The target is General stress protein 14 from Bacillota: MNHLIIFAHPNQKSFGKGIVDTLVKASKEKRANVNVRDLYEIKFDSILKPDDFVAFQSGKIPEDIATEQEHIKWADIITFVYPVWWASFPAILKGYVDRVFSYGFAYEYVDGAPNGLLKGKKALLFSTTGTPNEIYSANGTHNSMKQTVDQGIFNFSGIEEVNHTFFGAVPYVTDEIREDYLKEVSKIVKEIL

The starting binder is a nanobody, numbered sequentially rather than by an antibody scheme: EVQLVESGGGLVQAGGSLRLSCAASGFTVSVGIMYWYRQAPGKEREWVAAITRSGSTSYADSVKGRFTISRDNSKNTVYLQMNSLKPEDTAVYYCNVKLIFAPNWRLSYWGQGTQVTVSS

The predicted pose of the binder on its target:
Amino acid sequence: MNHLIIFAHPNQKSFGKGIVDTLVKASKEKRANVNVRDLYEIKFDSILKPDDFVAFQSGKIPEDIATEQEHIKWADIITFVYPVWWASFPAILKGYVDRVFSYGFAYEYVDGAPNGLLKGKKALLFSTTGTPNEIYSANGTHNSMKQTVDQGIFNFSGIEEVNHTFFGAVPYVTDEIREDYLKEVSKIVKEIL
Amino acid sequence: EVQLVESGGGLVQAGGSLRLSCAASGFTVSVGIMYWYRQAPGKEREWVAAITRSGSTSYADSVKGRFTISRDNSKNTVYLQMNSLKPEDTAVYYCNVKLIFAPNWRLSYWGQGTQVTVSS
Repeated sequence: MNHLIIFAHPNQKSFGKGIVDTLVKASKEKRANVNVRDLYEIKFDSILKPDDFVAFQSGKIPEDIATEQEHIKWADIITFVYPVWWASFPAILKGYVDRVFSYGFAYEYVDGAPNGLLKGKKALLFSTTGTPNEIYSANGTHNSMKQTVDQGIFNFSGIEEVNHTFFGAVPYVTDEIREDYLKEVSKIVKEIL
Repeated sequence: EVQLVESGGGLVQAGGSLRLSCAASGFTVSVGIMYWYRQAPGKEREWVAAITRSGSTSYADSVKGRFTISRDNSKNTVYLQMNSLKPEDTAVYYCNVKLIFAPNWRLSYWGQGTQVTVSS
């Protein structure tokens, strides 16, 4: 099993980094190959630009995009770890999707209908919020994020199995609860590997 | 600059065959969705055939089994092989490409067309 982890947090001491470390440890215990792409650390260029467009229409793929696409091709499981900012991805992670999940790689059109190209892969999402889970569940924000991310990005790209875990109130809960969150991360990833 | 130039049209007897060519420049034919459309006098332009980036092909019901779209990447050219031609196939045939850059962002380019006339 090849496990690609896309991590998007500017702080190396964040709870999100704790999730990534837990994923790496649990994946290695299951004898999976692990690759972590820390978008802030590699300073991923997150803006889709006209030069990308020119390259694509000439049958070329910019080198940084091609590198990330090779990691995605290699992966059986793709995991995103990120804080929820403004009810969505941090900008750098959205830009990763914009540039890397390109036409002809992640999706195409057949008879005018979209056709996902990443079939057979599985996705895990571990997102963290300051807002408690009961608030986002009750006001429909969790459902909106599943519609826009799980369905709008992953299902659209052909990834049918998506497991989205929300960890709420992260800065406000006790250390014991944060440890329980990490145990949940380990349990979830070990069930899929 | 994106350009599409059709050729191979002409006059042919019913039951005959023609092969249309669409030579492309300014983009690589294999990265776009390539289409053939046709327009008979006094009628709306109608879709005929398509070939996708992955090479998947599709056809309008009126031409299915008689027409074949293909491409030759070495010549950056798309073809329409038209067999068992009928007078109803008489039209100006247009090559079209859709270059897709994001799910809701695409550009469309047209050739100037080539006349096909099928006599009875």

The site combines a target helix bearing Phe53 and Gln57 with a loop and strand running from Tyr103 to Val110. Of the nanobody's three binding loops, CDR1 meets the helix, CDR2 meets the loop and strand, and CDR3 spans both. All structures and outcomes here come from computation, with nothing measured in an experiment. Each step swaps binder residues in the best design so far, called the reference.

## Step 1: CDR2

What follows from changing serine 56 to isoleucine and serine 58 to threonine? The modelled interface improves, and this becomes the reference. Ile56 rests against target Val110, which serine only grazed, while Thr58 gives up a hydrogen bond to target Asp111. The added hydrophobic contact plausibly outweighs that loss.

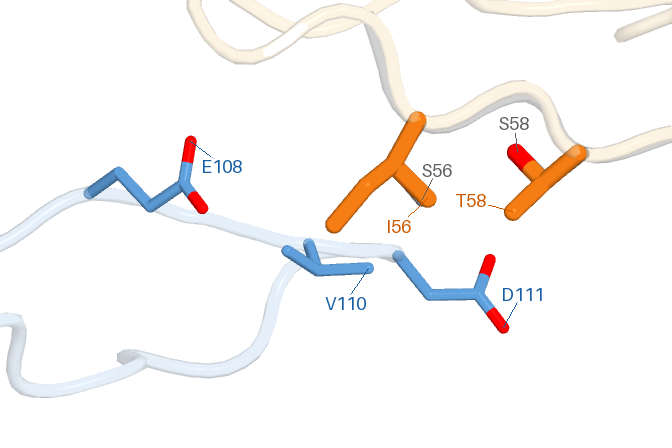
Serine 56 to isoleucine and serine 58 to threonine near target Val110 and Asp111, with old side chains gray, new ones orange and target residues blue. Dashes in these pictures mark polar contacts in a single prediction; the discussion ignores those that don't recur across predictions.

## Step 2: CDR3

How do alanine 102 to isoleucine and tryptophan 105 to phenylalanine fare? The pair is predicted to be neutral, so the reference stays. Ile102 makes only glancing contacts, Phe105 loses tryptophan's hold on target Phe53, and hydrogen bonds to target Tyr109 disappear. The contacts do not explain why this costs so little.

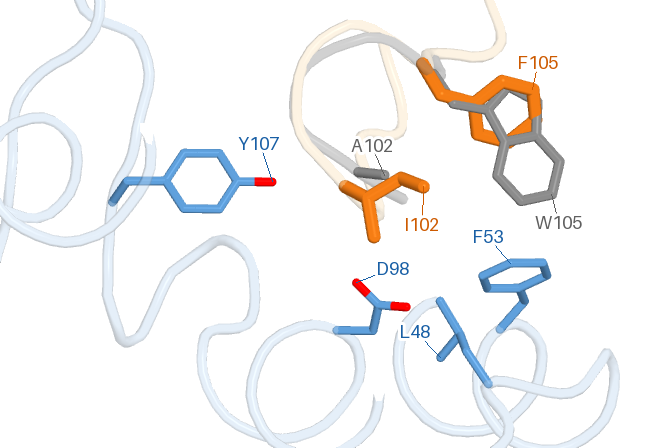
Alanine 102 to isoleucine and tryptophan 105 to phenylalanine near target Phe53 and Tyr107.

## Step 3: CDR1 and CDR2

What about valine 31 to histidine with serine 54 to arginine? The modelled interface deteriorates. His31 adds a hydrogen bond to the backbone of target Phe56, and Arg54 turns a hydrogen bond with target Glu108 into a salt bridge. However, binder Gly26 loses its backbone bond to target Gln57, suggesting that the larger residues unsettle CDR1.

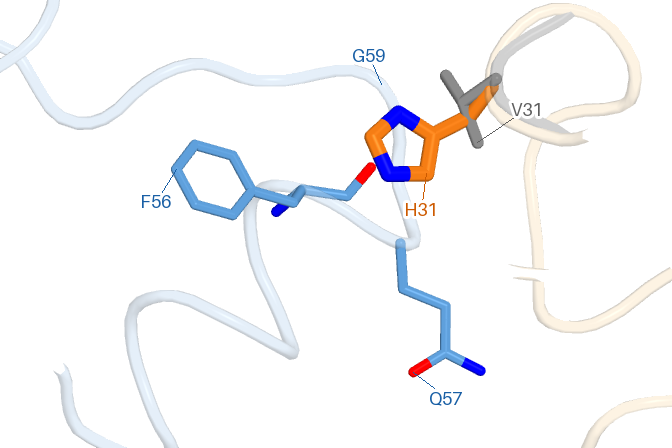
Valine 31 to histidine near target Phe56 and Gln57.

## Step 4: All three loops

What comes of isoleucine 33 to threonine, isoleucine 56 to serine, phenylalanine 101 to isoleucine and alanine 102 to methionine? Together they are predicted to be severely damaging. Ile101 still meets target Phe53, but CDR2 releases target Val110, and hydrogen bonds to target Gln57 and Tyr103 are lost. No single swap can be blamed.

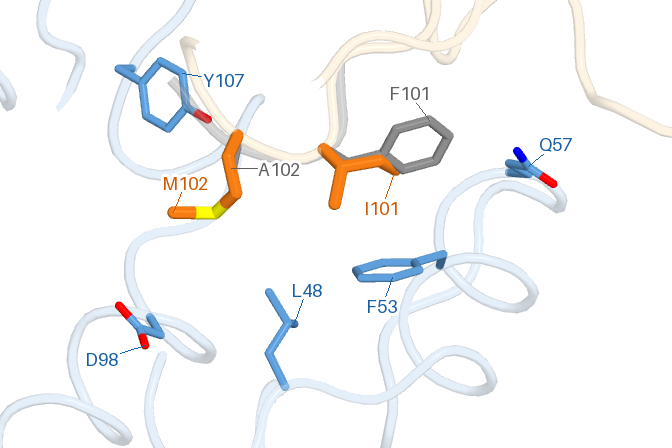
Phenylalanine 101 to isoleucine and alanine 102 to methionine near target Phe53 and Tyr107.

## Step 5: CDR1 and CDR3

Where do isoleucine 33 to phenylalanine and isoleucine 100 to valine lead? The modelled interface deteriorates sharply, leaving no reliable placement for the binder. In the reference, both isoleucines lie by target Tyr103 and Tyr109, so a ring at binder position 33 may crowd that space.

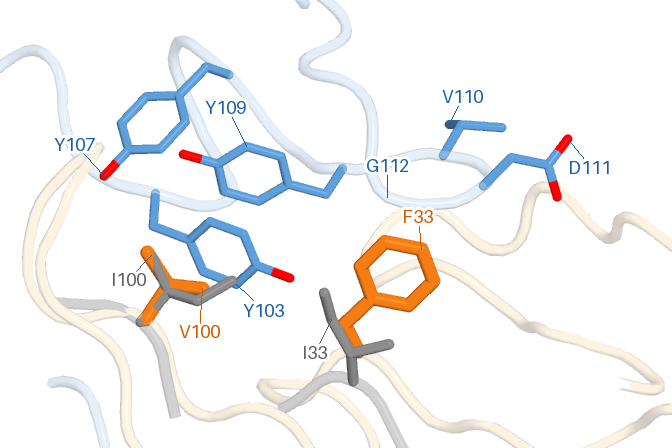
Isoleucine 33 to phenylalanine and isoleucine 100 to valine near target Tyr103 and Tyr109.

## Step 6: CDR3

What happens with phenylalanine 101 to tyrosine and tryptophan 105 to glycine? The combination is predicted to be strongly deleterious, and the complex becomes uncertain. Both original rings lean on target Phe53, and glycine leaves no side chain to take tryptophan's place, a likely cost.

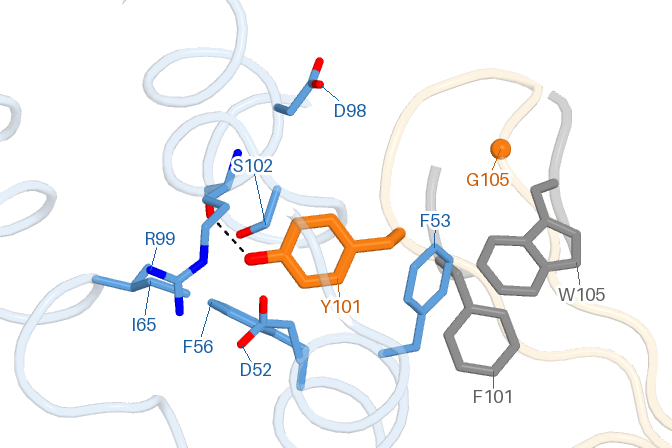
Phenylalanine 101 to tyrosine and tryptophan 105 to glycine near target Phe53 and Phe56.

## Step 7: All three loops

How does the binder take phenylalanine 27 to leucine, threonine 28 to asparagine, serine 54 to arginine and leucine 99 to phenylalanine? This set is predicted to be highly damaging. The old residues contact target Gln57, Ser58 and Glu108, but without a trustworthy new structure the cause stays open.

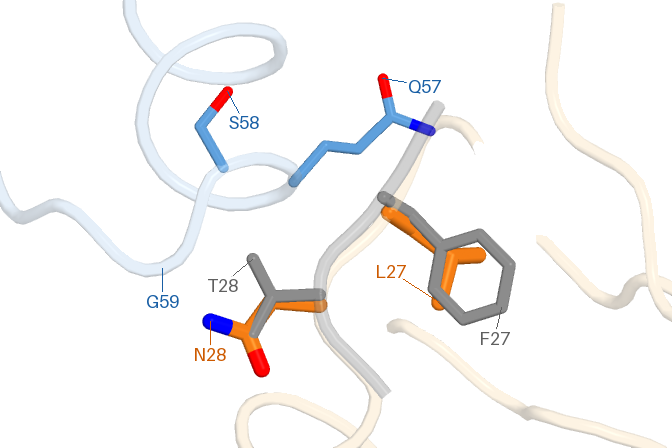
Phenylalanine 27 to leucine and threonine 28 to asparagine near target Gln57 and Ser58.

## Step 8: CDR1 and CDR3

What do valine 31 to leucine and leucine 99 to tyrosine bring? The modelled interface deteriorates greatly, with no dependable docking. Both original side chains sit against target Gln57, where there may be little room for extra bulk.

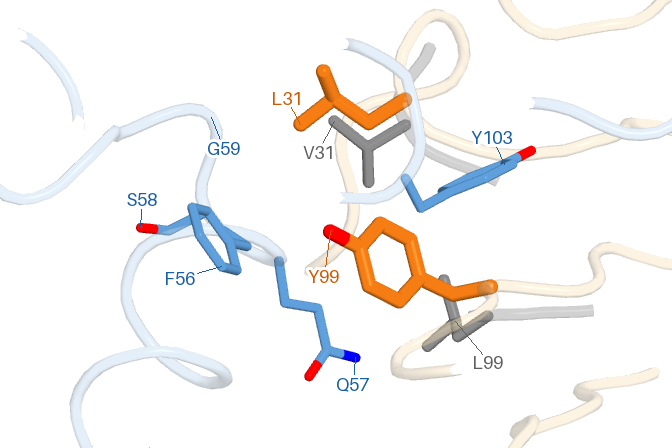
Valine 31 to leucine and leucine 99 to tyrosine near target Phe56 and Gln57.

## Step 9: CDR2 and CDR3

What comes of arginine 53 to asparagine, isoleucine 100 to valine, phenylalanine 101 to tyrosine and tryptophan 105 to phenylalanine? The set is predicted to be advantageous and becomes the reference. Tyr101 and Phe105 keep rings against target Phe53, and Tyr101 adds a hydrogen bond to target Gln57. Val100 gains target Tyr107 alongside Tyr103 and Tyr109.

Asn53 stays against target Tyr103 without arginine's bond to its backbone, and binder Ile33 now settles there too. Although the credit is shared, the presence of Val100 and Tyr101 suggests that their partner swaps drove the losses in steps 5 and 6.

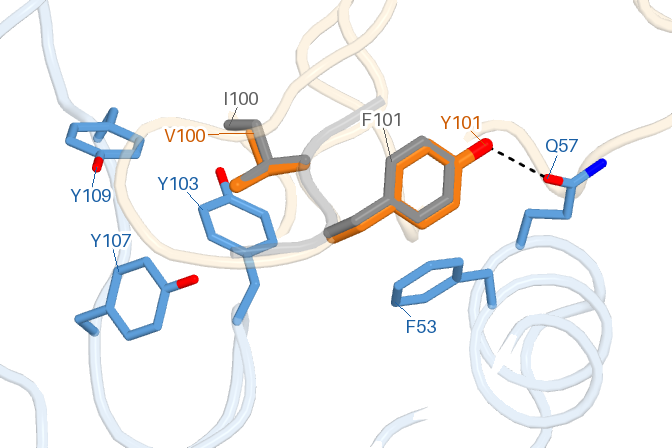
Isoleucine 100 to valine and phenylalanine 101 to tyrosine near target Phe53, Gln57 and Tyr107.

## Step 10: CDR3

What about valine 100 to isoleucine with phenylalanine 105 to lysine? The modelled interface deteriorates steeply, and the binder's position is unresolved. Earlier references accommodate Ile100, so suspicion falls on lysine, which offers a charged, flexible chain where a ring met target Phe53.

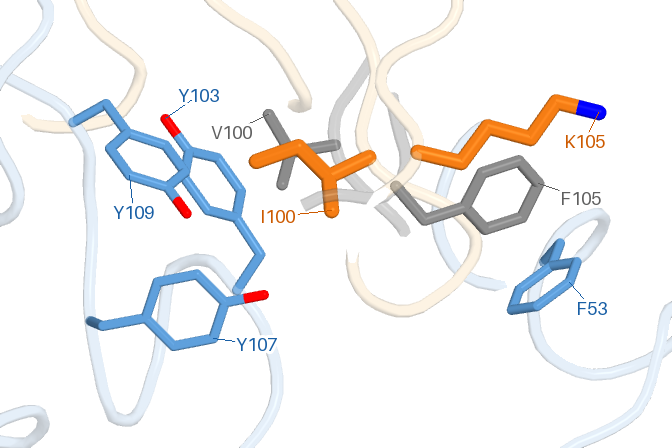
Valine 100 to isoleucine and phenylalanine 105 to lysine, overlaid on the reference pose near target Phe53 and Tyr103.

## Step 11: CDR3

How do asparagine 104 to phenylalanine and phenylalanine 105 to methionine fare? They are predicted to be deleterious. Where asparagine only brushed target Tyr109, Phe104 makes a backbone hydrogen bond and also reaches target Pro114 and Phe156. Met105 still touches target Phe53, but perhaps the gains cannot repay the missing ring.

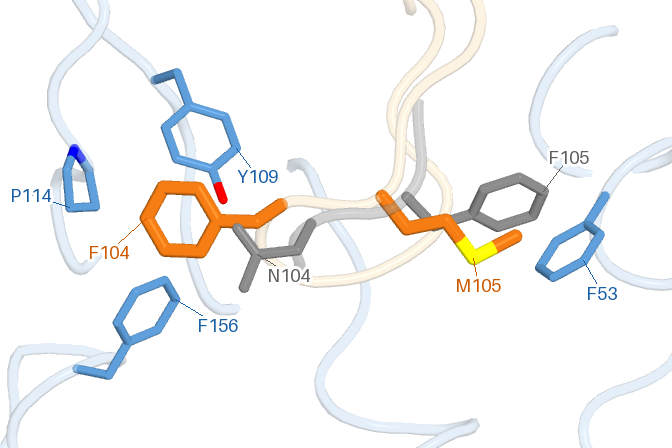
Asparagine 104 to phenylalanine and phenylalanine 105 to methionine near target Phe53, Tyr109 and Phe156.

## Step 12: CDR2 and CDR3

What follows from serine 54 to asparagine and asparagine 104 to leucine? The pair is predicted to be very damaging. Asn54 keeps the hydrogen bond to target Glu108, and Leu104 gains a backbone bond to target Tyr109. Binder Val100 and Arg106 lose their packing against target Tyr107 and Tyr109 respectively, which may explain part of the drop.

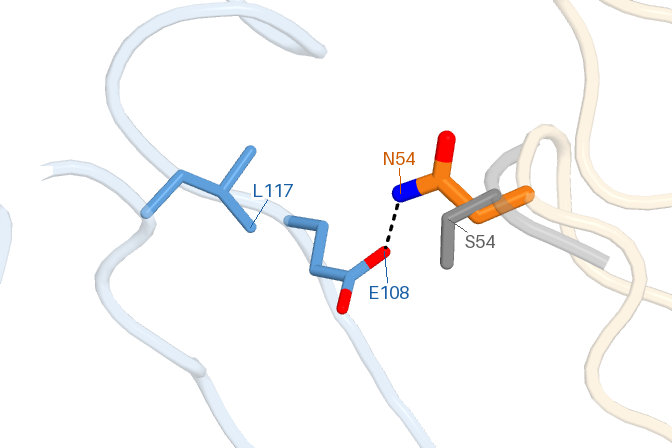
Serine 54 to asparagine near target Glu108 and Leu117.

## Step 13: CDR3

Where do asparagine 104 to glutamate and phenylalanine 105 to threonine lead? The modelled interface deteriorates markedly. Glu104, like asparagine, only skims target Tyr109, while Thr105 scarcely reaches target Phe53. Binder Tyr101 finds other contacts but loses its bond to target Gln57, possibly shifting because its neighboring ring is gone.

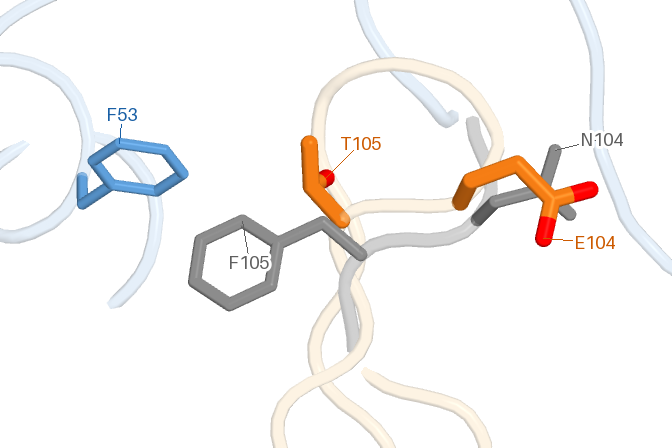
Asparagine 104 to glutamate and phenylalanine 105 to threonine near target Phe53.

## Step 14: All three loops

What happens with threonine 28 to asparagine, isoleucine 33 to valine, serine 54 to tyrosine and phenylalanine 105 to valine? These are predicted to be strongly deleterious, and no credible arrangement emerges. The shorter valines may fall short of target Tyr103 and Phe53, though the other swaps could also disturb hydrogen bonds.

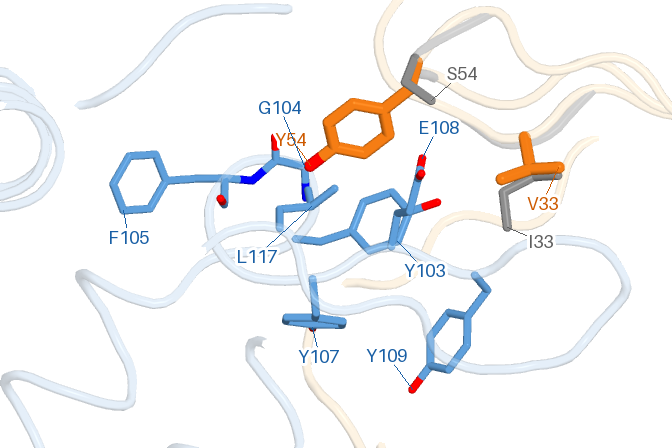
Serine 54 to tyrosine and isoleucine 33 to valine, overlaid on the reference pose near target Tyr103 and Glu108.

## Step 15: CDR3

What do valine 100 to isoleucine and alanine 102 to glycine bring? The modelled interface deteriorates. Ile100 lacks valine's contact with target Tyr107, and binder Ile33 slips off target Tyr103. Valine may fit these tyrosines more neatly, or glycine may loosen the loop.

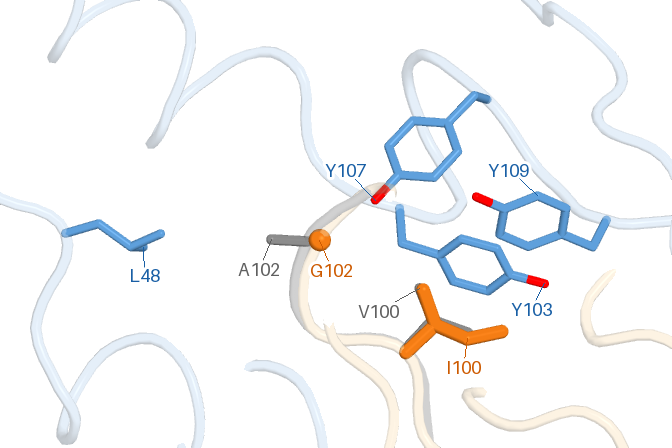
Valine 100 to isoleucine and alanine 102 to glycine near target Tyr103 and Tyr107.

## Step 16: CDR1 and CDR3

How does the binder take threonine 28 to valine and asparagine 104 to glycine? The pair is predicted to be beneficial and joins the reference. Val28 keeps the backbone bond to target Gln57, trading a hydrogen bond to target Ser58 for close contact with target Ser58 and Gly59. Gly104 remains marginal to the interface but might ease the loop's turn. Either swap could be responsible.

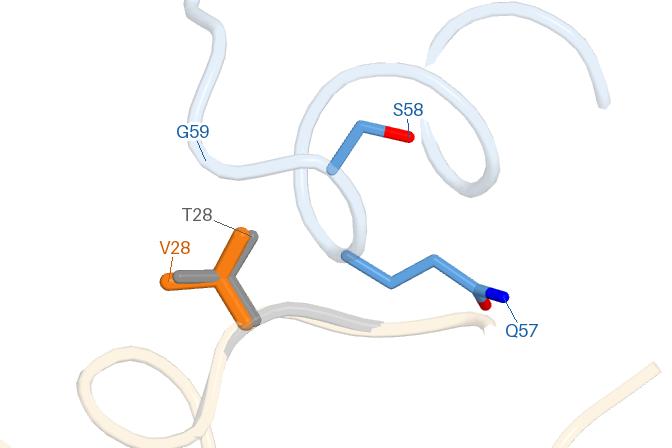
Threonine 28 to valine near target Gln57, Ser58 and Gly59.

## Step 17: CDR1 and CDR2

What about valine 31 to threonine, isoleucine 33 to glycine, threonine 52 to leucine and asparagine 53 to serine? The modelled interface deteriorates badly. Thr31 still meets target Gln57, and Ser53 keeps a hydrogen bond to target Tyr103, but neither Gly33 nor Ser53 covers that ring. Binder Leu52 and Ile56 leave target Val110, and binder Phe105 leaves target Phe53, so lost hydrophobic packing is a likely cause.

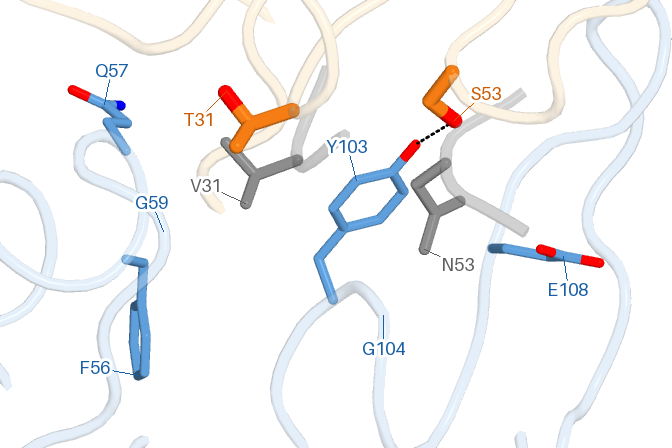
Valine 31 to threonine and asparagine 53 to serine near target Gln57 and Tyr103.

## Step 18: CDR3

How do leucine 99 to phenylalanine and alanine 102 to isoleucine fare? They are predicted to be severely damaging. Phe99 adds target Phe56 and Ile102 presses on target Leu48 and Asp98, yet binder Gly26 loses its bond to target Gln57. Since Ile102 appears tolerated in step 2, the ring at 99 is the likelier culprit.

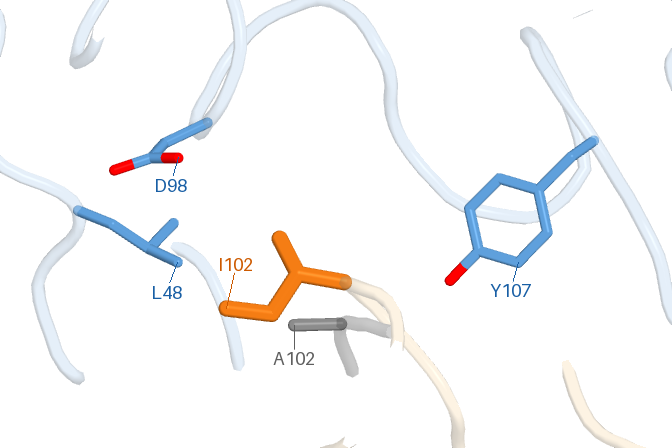
Alanine 102 to isoleucine near target Leu48, Asp98 and Tyr107.

## What the predictions favor

The best design, from step 16, also carries the swaps of steps 1 and 9, and its confidently modelled interface improves greatly on the start: EVQLVESGGGLVQAGGSLRLSCAASGFVVSVGIMYWYRQAPGKEREWVAAITNSGITTYADSVKGRFTISRDNSKNTVYLQMNSLKPEDTAVYYCNVKLVYAPGFRLSYWGQGTQVTVSS

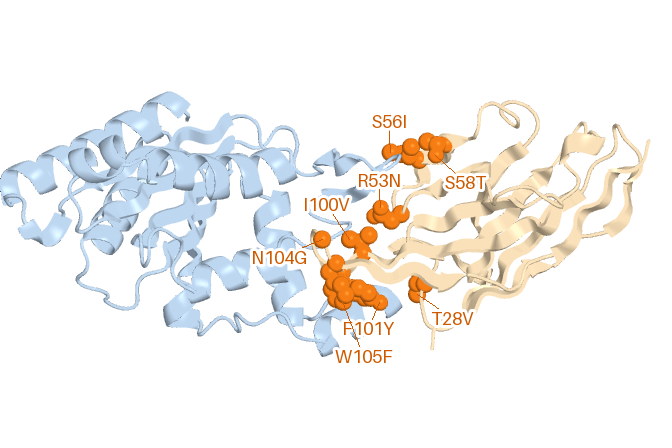
The final complex, with the target pale blue, the binder pale orange and side chains that differ from the start as orange spheres.

At the target's helix, the predictions favor aromatic rings at binder positions 101 and 105 against target Phe53. Target Gln57 is best surrounded by binder Phe27, Val31 and Leu99, with hydrogen bonds from Tyr101 and the backbones of Gly26 and Val28.

Along the target's loop and strand, they favor modest side chains: binder Ile33, Asn53, Val100 and Pro103 on the target's tyrosines, Thr52 and Ile56 on target Val110, and a small, polar Ser54 at target Glu108. The longer binder Arg106 lies against target Tyr109.

Because swaps always come in groups, the cautions are inferences. In the binder, the predictions favor avoiding rings at 99, non-aromatic residues at 105, larger side chains at 54 or 104, and replacements for Val31 or Ile33. Extra contacts offer no assurance of a better design, especially where the backbone bond from binder Gly26 to target Gln57 is lost.